The binder covers a largely helical surface on a carrier domain-containing protein from Paenibacillus. Valines and an alanine form a hydrophobic strip along one helix, with an aspartate and a serine at one end and a glutamate near the other.

Target sequence: MIERRDRRELEYKVVQIVQALLGTKEVSMETCLLGQHGILDSVTAVALVVQLEQAFEISFGDEDLTLDNLSSAGTIVAFLEKRMDDKDH

Starting antibody Fv: VH: QVQLVQSGAEVKKPGSSVKVSCKASGYTSTKYLVHWVRQAPGQGLEWIGVIFSVWGEIAYNQKFKGRATITADKSTSTAYMELSSLRSEDTAVYYCARIDFYPDQGSLYNFVWGQGTLVTVSS VL: QIQLTQSPSSLSASVGDRVTITCSASSSVRSMYWYQQKPGKAPKAWIYKTSNLDSGVPSRFSGSGSGTDYTLTISSLQPEDFATYYCQQQNNPPFTFGGGTKVEIK

The two are predicted to dock like this:
């Protein structure tokens, strides 16, 4: 069951997932995760997608797996907010 | 457990193509990646490319771009690597290596290598 | 592209020796992956994400490192440990391997 959450709770949960995958608390909403300067290796990036799908009960299609959506915790939160708003409507 | 079985050894002429298959069985995931790697006789491991399970997102070693084609058939859990315009220096054992990702407990995964496929290119 | 340099390229050691293999990356990577390969066999996943032992890997093996410098250590070498060890980065394509370190009996 999808729950509508306030933005701060989404931010906290996404940052916690990334921190657990990396084994560090040195992650902020602006930390570059993917792309040329991203701090995730490609194996961890796939693991991130899997954890996000489980945590938020969503499915990523090909069109969702982009730098616009996944480059930072901030862009992930923005994507999740849009995805949850679309389901509500 | 995941197991990988690759297609059998091949002998090829220069200028021809080869297509190596890699079939996964066992407890496979819909989220996975497959590396293709080769090893020339007496040499180290050379990365060819990777396919990510989500709809054929593919990256190639630039050395092989234009000659290597990586594909996957999700219905049979089989990945393929085709190498064209073969030369004698393409003689190697070709490996697939697969990582499956499982949704419970986050980043748990299984990492397995295939048995290898010897491709010999000689005139 | 990120180049990985393994040191040494080969070494001779006795059963019971402590062995350390290094893998240096040309630019910073998030983690390192290690494989063991015996002659005529496919490589085996050995260490993943720098320090995690793959299933069935003996506890005498350990991995560590960060940034550009990574190590695989065998605390007390056993007869079955004589093999070639490869490092690999999976940070950015191409997902390059190190040149390998062959561990031989002295």

The structures and all effects on binding described here are computed predictions, not measurements. Numbering is sequential along each chain, and residues named without a chain belong to the target. Each candidate is made from and compared with the baseline, the best design so far.

## Candidate 1

Heavy-chain lysine 31 to arginine is combined with light-chain serine 31 to lysine and light-chain tyrosine 33 to histidine. The original lysine touches Val50 and forms a salt bridge with Glu53, the serine and tyrosine hydrogen-bond to Asp41, and the tyrosine also meets Val43. Predicted affinity falls. No reliable complex emerges, but disturbed bonding to Asp41 may contribute.

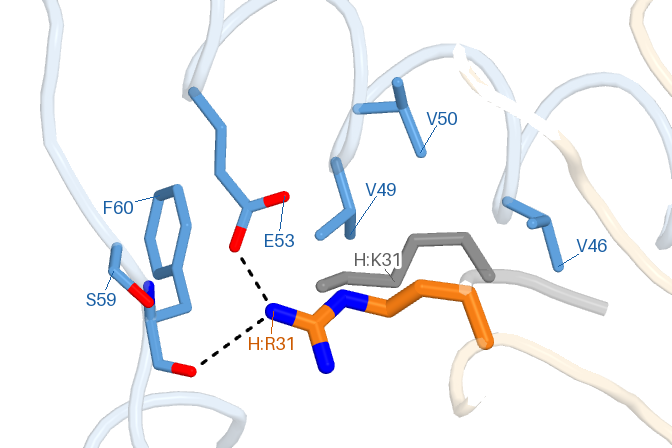
Heavy-chain lysine 31 (gray) to arginine (orange), with target residues including Val50 and Glu53 in blue. Here and below, any dashes link polar atoms that lie close in one sampled model; the text counts only contacts that most of the models share.

## Candidate 2

Light-chain tyrosine 33 to isoleucine replaces the ring that hydrogen-bonds to Asp41 and lies against Asp41 and Val43. The candidate ranks far lower. Its placement is uncertain, but isoleucine has no hydroxyl to offer the carboxylate, a likely cause.

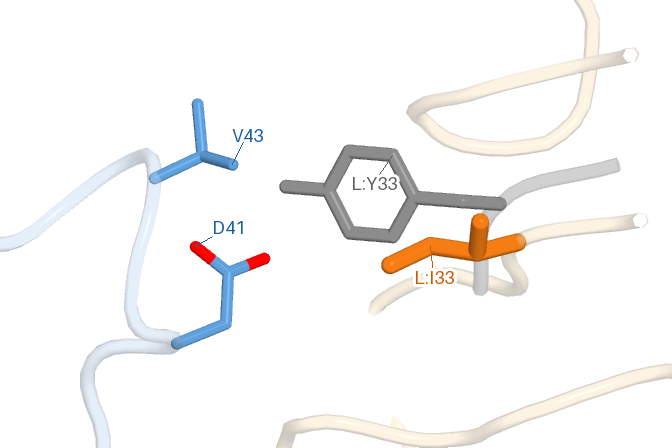
Light-chain tyrosine 33 to isoleucine, beside Asp41 and Val43.

## Candidate 3

The edits are heavy-chain lysine 31 to asparagine, heavy-chain serine 107 to glycine and light-chain arginine 30 to tyrosine. The lysine pairs with Glu53, the serine grazes Leu21 and Gln51, and the arginine rests on Leu22 and Ile39. The modelled interaction gets weaker. New contacts are unresolved, though a neutral asparagine cannot keep the salt bridge, which may matter.

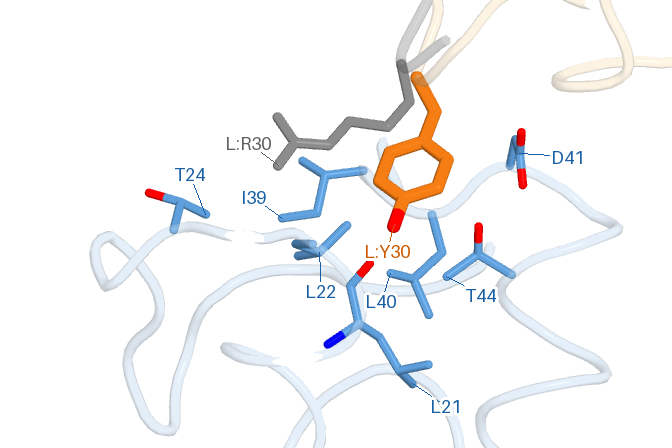
Light-chain arginine 30 to tyrosine, overlaid on the baseline pose near Leu22 and Ile39.

## Candidate 4

Heavy-chain valine 54 to isoleucine accompanies heavy-chain tyrosine 102 to arginine and light-chain phenylalanine 95 to isoleucine. The old residues touch Leu65, Val50 (faintly) and Ser42, respectively. This combination ranks lower. Without a dependable structure, the cause remains open.

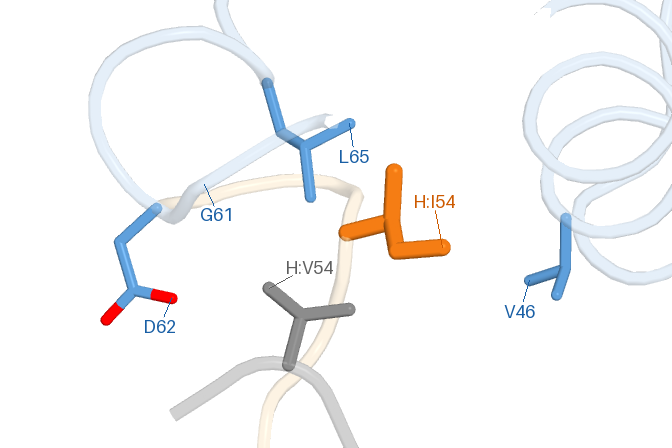
Heavy-chain valine 54 to isoleucine, overlaid on the baseline pose near Val46 and Leu65.

## Candidate 5

Heavy-chain phenylalanine 101 to leucine alters the CDR-H3 residue lying across Val43, Val46, Ala47 and Val50. Predicted affinity falls. Leucine's contacts cannot be assigned, but since it is also hydrophobic, shape probably matters on this strip.

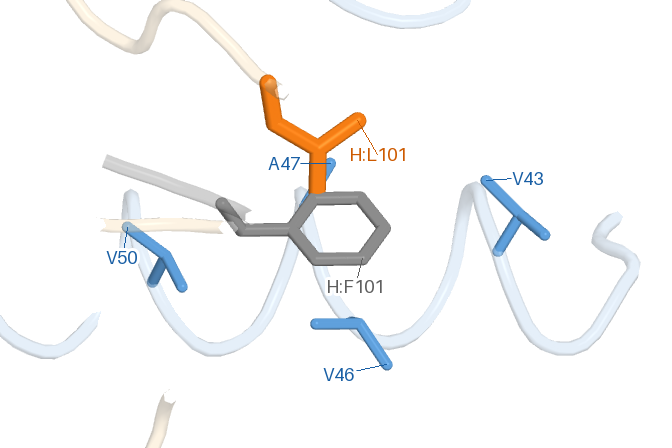
Heavy-chain phenylalanine 101 to leucine, with Val43, Val46, Ala47 and Val50.

## Candidate 6

Heavy-chain phenylalanine 101 to leucine recurs, with proline 103 to threonine and aspartate 104 to glutamine in the same chain. The phenylalanine covers the hydrophobic strip, the proline meets Val50, and the aspartate brushes Gln54. The candidate ranks lower. Its geometry is uncertain, and the leucine, unfavorable alone, could account for the decline.

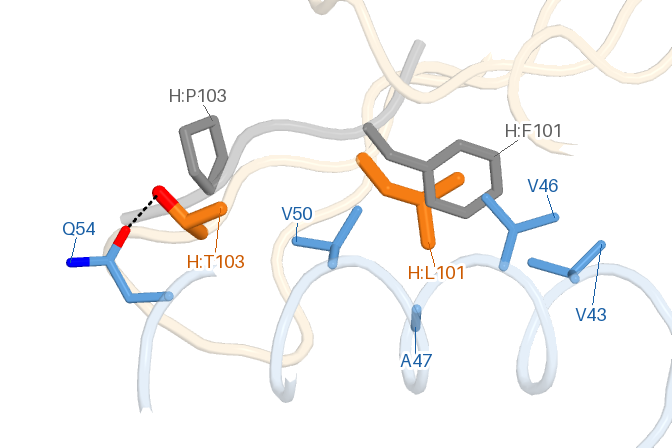
Heavy-chain phenylalanine 101 to leucine and proline 103 to threonine, near Val46, Val50 and Gln54.

## Candidate 7

Heavy-chain leucine 33 to phenylalanine joins heavy-chain isoleucine 99 to tryptophan and light-chain glutamine 90 to isoleucine. All the old residues touch Val43, the leucine only lightly, and the glutamine's backbone hydrogen-bonds to that of Ser42. The result is a weaker modelled interaction. Larger rings may crowd Val43, although no trustworthy pose confirms this.

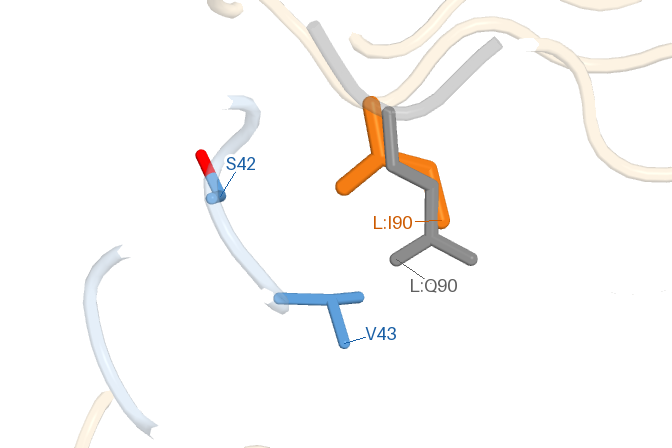
Light-chain glutamine 90 to isoleucine, beside Ser42 and Val43.

## Candidate 8

Heavy-chain phenylalanine 101 to leucine now comes with light-chain serine 31 to threonine and light-chain phenylalanine 95 to aspartate. The original residues engage the hydrophobic strip, Asp41 and Ser42, respectively. Predicted affinity falls sharply. The arrangement is unresolved, but a new negative charge near Asp41 could add to the leucine's cost.

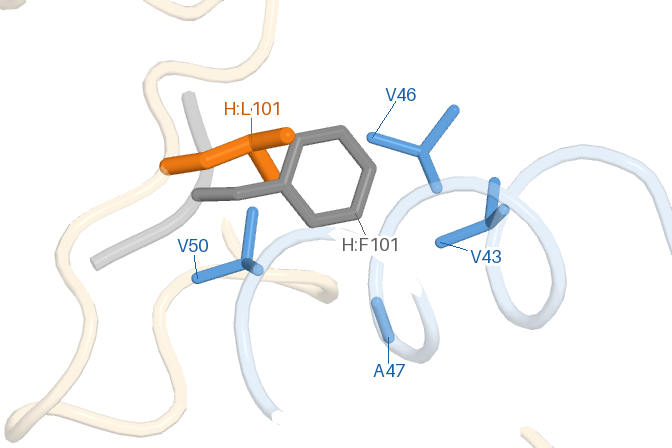
Heavy-chain phenylalanine 101 to leucine, facing Val43, Val46, Ala47 and Val50.

## Candidate 9

Heavy-chain leucine 33 to isoleucine reshapes a CDR-H1 side chain that only skims Val43 and Val46. Predicted affinity rises, and this candidate becomes the baseline. Isoleucine packs against both valines, while heavy-chain Ile99 loses its contact with Val43. Branching closer to the backbone probably fits this surface better without adding bulk.

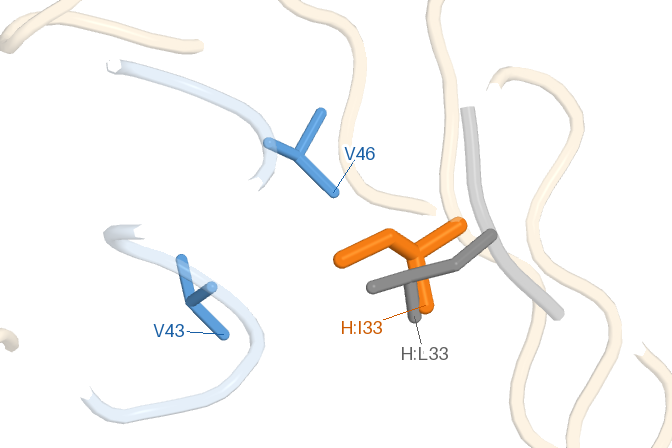
Heavy-chain leucine 33 to isoleucine, beside Val43 and Val46.

## Candidate 10

Heavy-chain tryptophan 55 to leucine replaces a CDR-H2 ring that now covers Ala45, Val46 and Leu65. The modelled interaction gets much weaker. Leucine cannot be placed with confidence, but it is probably too small to span the same patch.

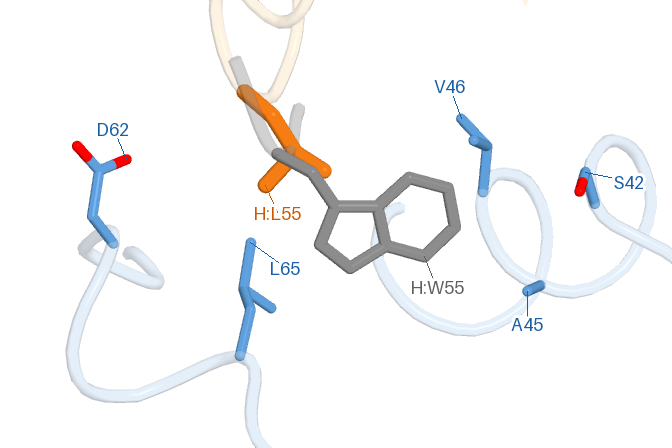
Heavy-chain tryptophan 55 to leucine, with Ala45, Val46 and Leu65.

## Candidate 11

Heavy-chain proline 103 to threonine is tested alone, at a position that rests against Gln54 in this baseline. The candidate ranks far lower. Threonine's contacts are unknown; proline's restricted backbone may help hold CDR-H3 in a suitable shape.

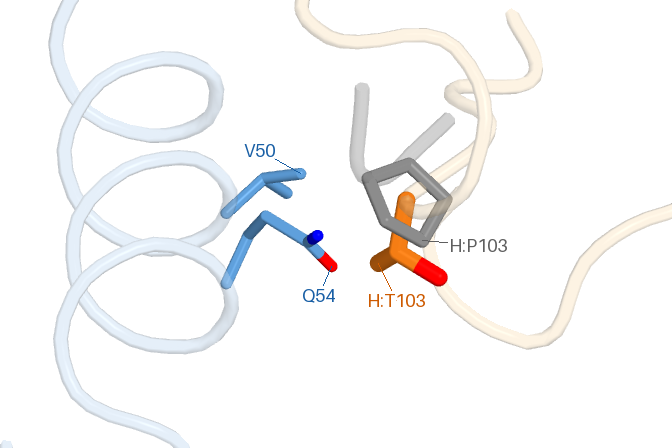
Heavy-chain proline 103 to threonine, overlaid on the baseline pose near Val50 and Gln54.

## Candidate 12

Heavy-chain isoleucine 33, heavy-chain tryptophan 55 and light-chain arginine 30 each change to tyrosine. The isoleucine contacts Val43 and Val46, the tryptophan spans Ala45, Val46 and Leu65, and the arginine meets Ile39. Predicted affinity falls steeply. No binding mode is well defined, though bulky, polar-tipped rings may fit poorly among the valines.

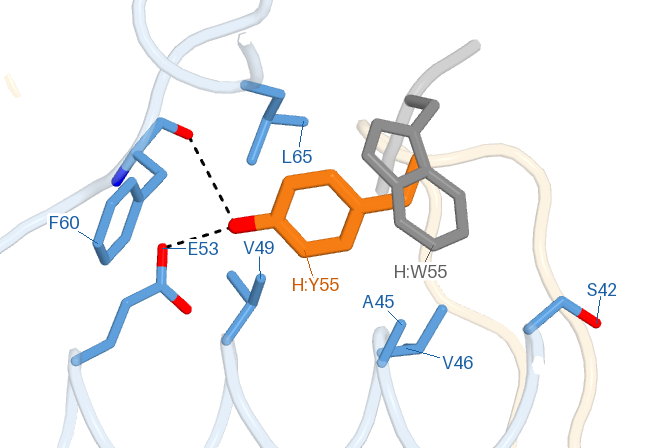
Heavy-chain tryptophan 55 to tyrosine, near Ala45, Val46 and Leu65.

## Candidate 13

Heavy-chain phenylalanine 101 to valine shrinks the side chain now lying on Val43, Val46 and Ala47. The modelled interaction gets stronger, and the edit joins the baseline. Valine contacts Val46, Ala47 and Val50, while heavy-chain Lys31 gains Val49 and heavy-chain Tyr109 gains Ala47. A compact, beta-branched residue may let its neighbors settle closer. Leucine was tried in an earlier baseline, so the comparison with it is indirect.

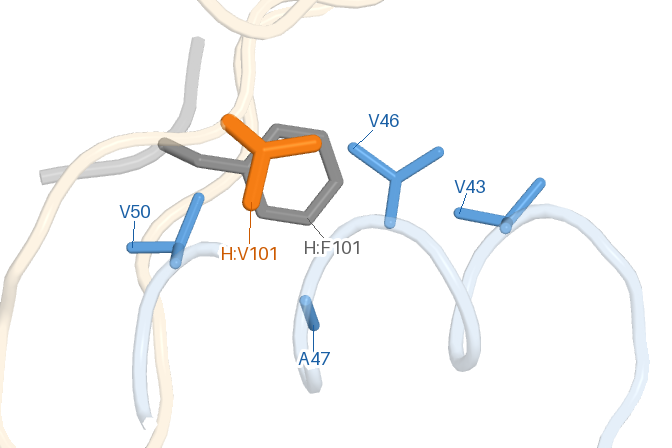
Heavy-chain phenylalanine 101 to valine, with Val43, Val46, Ala47 and Val50.

## Candidate 14

Heavy-chain isoleucine 33 to tryptophan enlarges the residue seated on Val43 and Val46. A large fall in predicted affinity follows. The structure is uncertain, but the indole probably exceeds the space available.

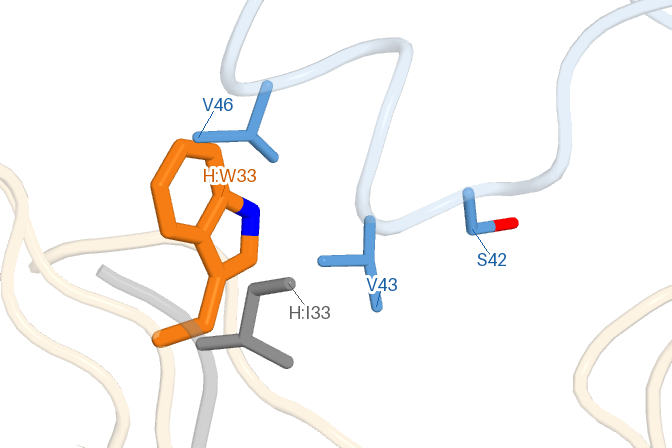
Heavy-chain isoleucine 33 to tryptophan, overlaid on the baseline pose near Ser42, Val43 and Val46.

## Candidate 15

Light-chain tyrosine 33 to asparagine puts an amide in place of the ring that bonds to Asp41 and touches Val43. The candidate ranks much lower. Its contacts are undetermined, but with isoleucine also unfavorable here, the site seems to need tyrosine's combination of reach, packing and hydrogen bonding.

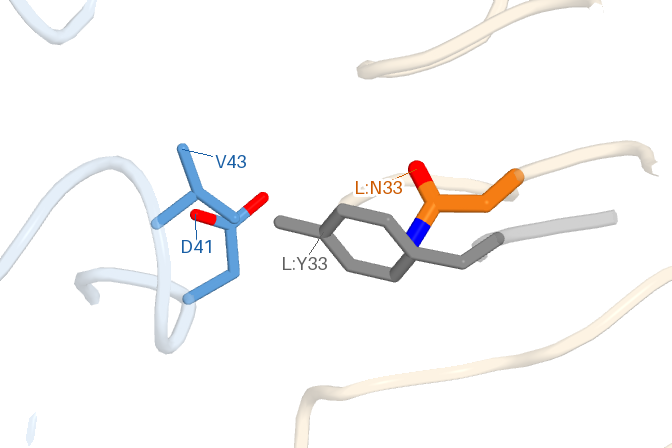
Light-chain tyrosine 33 to asparagine, beside Asp41 and Val43.

## Candidate 16

Heavy-chain valine 34 to leucine and heavy-chain glutamine 105 to isoleucine accompany light-chain arginine 30 to proline. Neither heavy-chain residue has a persistent target contact, whereas the arginine hydrogen-bonds to the backbone of Gly38 and Ile39 and lies against Ile39 and Leu40. The candidate ranks higher, and all three edits enter the baseline.

Proline sits against Ile39, Leu40 and Asp41, the isoleucine grazes Gln51, and the leucine makes no lasting contact. Heavy-chain Pro103 gains a hydrogen bond from its backbone to Gln51, while heavy-chain Lys31 releases Val49 and heavy-chain Val54 releases Val46. Proline may stiffen CDR-L1 against the target loop, but no edit's contribution is isolated.

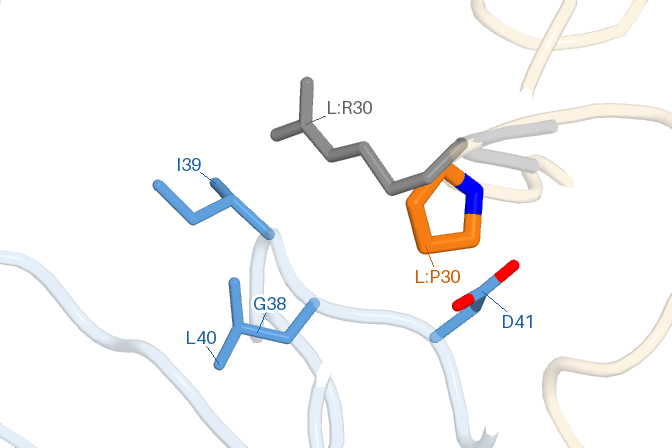
Light-chain arginine 30 to proline, with Gly38, Ile39, Leu40 and Asp41.

## Candidate 17

The heavy-chain edits are phenylalanine 52 to valine, valine 101 to alanine and proline 103 to leucine. The phenylalanine contacts Ser42 and Val46, the valine covers Val46, Ala47 and Val50, and the proline touches Val50 and Gln54 while bonding to Gln51. The modelled interaction gets far weaker, leaving the baseline unchanged.

The new valine only brushes Val46, and alanine no longer reaches Val50. Leucine packs against Val50, Gln51 and Gln54 but lacks the hydrogen bond. Heavy-chain Trp55 also loses Val46. These losses probably outweigh the new contacts of heavy-chain Lys31, Ile33 and Val54 with the target's Val49, Ser42 and Val46, respectively.

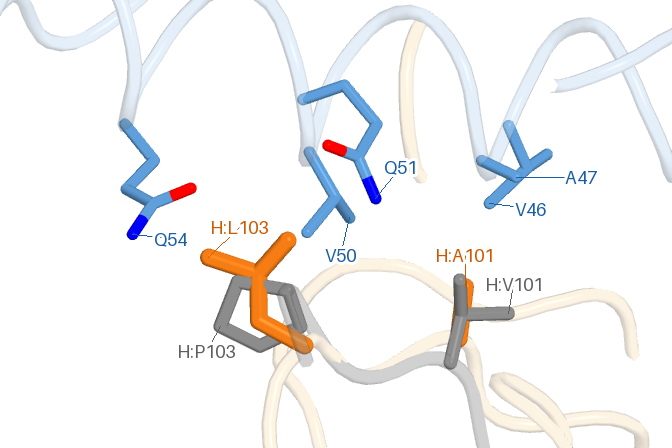
Heavy-chain proline 103 to leucine and valine 101 to alanine, with Val46, Ala47, Val50, Gln51 and Gln54.

## What the predictions favor

Candidate 16 is the best design overall and ranks far higher than the start. It carries heavy-chain Ile33, Leu34, Val101 and Ile105, together with light-chain Pro30.

Final sequences: VH: QVQLVQSGAEVKKPGSSVKVSCKASGYTSTKYILHWVRQAPGQGLEWIGVIFSVWGEIAYNQKFKGRATITADKSTSTAYMELSSLRSEDTAVYYCARIDVYPDIGSLYNFVWGQGTLVTVSS VL: QIQLTQSPSSLSASVGDRVTITCSASSSVPSMYWYQQKPGKAPKAWIYKTSNLDSGVPSRFSGSGSGTDYTLTISSLQPEDFATYYCQQQNNPPFTFGGGTKVEIK

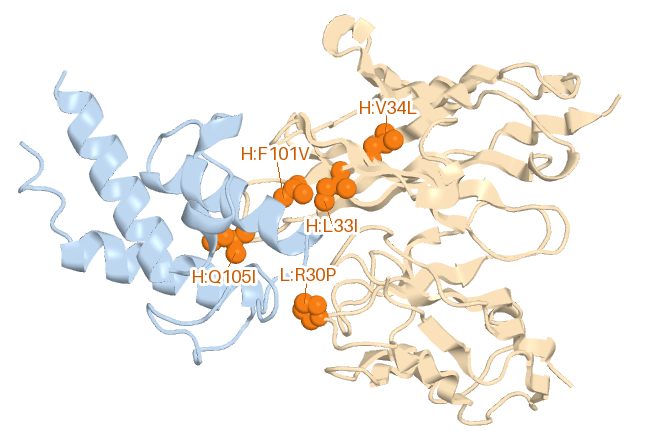
The final complex, with the target pale blue, the binder pale orange and side chains that differ from the start as orange spheres.

On the hydrophobic strip of Val43, Val46, Ala47 and Val50, the predictions favor compact, beta-branched side chains: isoleucine at heavy-chain 33 and valine at heavy-chain 101. Around them, they favor a broad tryptophan at heavy-chain 55, reaching Leu65, and proline at heavy-chain 103. The best design also keeps the aromatic packing of heavy-chain Phe52, heavy-chain Tyr109 and light-chain Phe95, and the salt bridge from heavy-chain Lys31 to Glu53, though none is tested alone.

At the polar end, the preferred arrangement gives Asp41 hydroxyl partners in light-chain Ser31 and light-chain Tyr33, with the clearest evidence for the tyrosine. The backbones of light-chain Gln90 and light-chain Asn91 hydrogen-bond to Ser42, and light-chain Pro30 lies against the adjoining loop.

The predictions disfavor large rings at heavy-chain 33, leucine at heavy-chain 55 or 101, threonine at heavy-chain 103, and loss of light-chain Tyr33. Hydrophobic character alone appears insufficient, because similar side chains with different branching fare differently on this surface.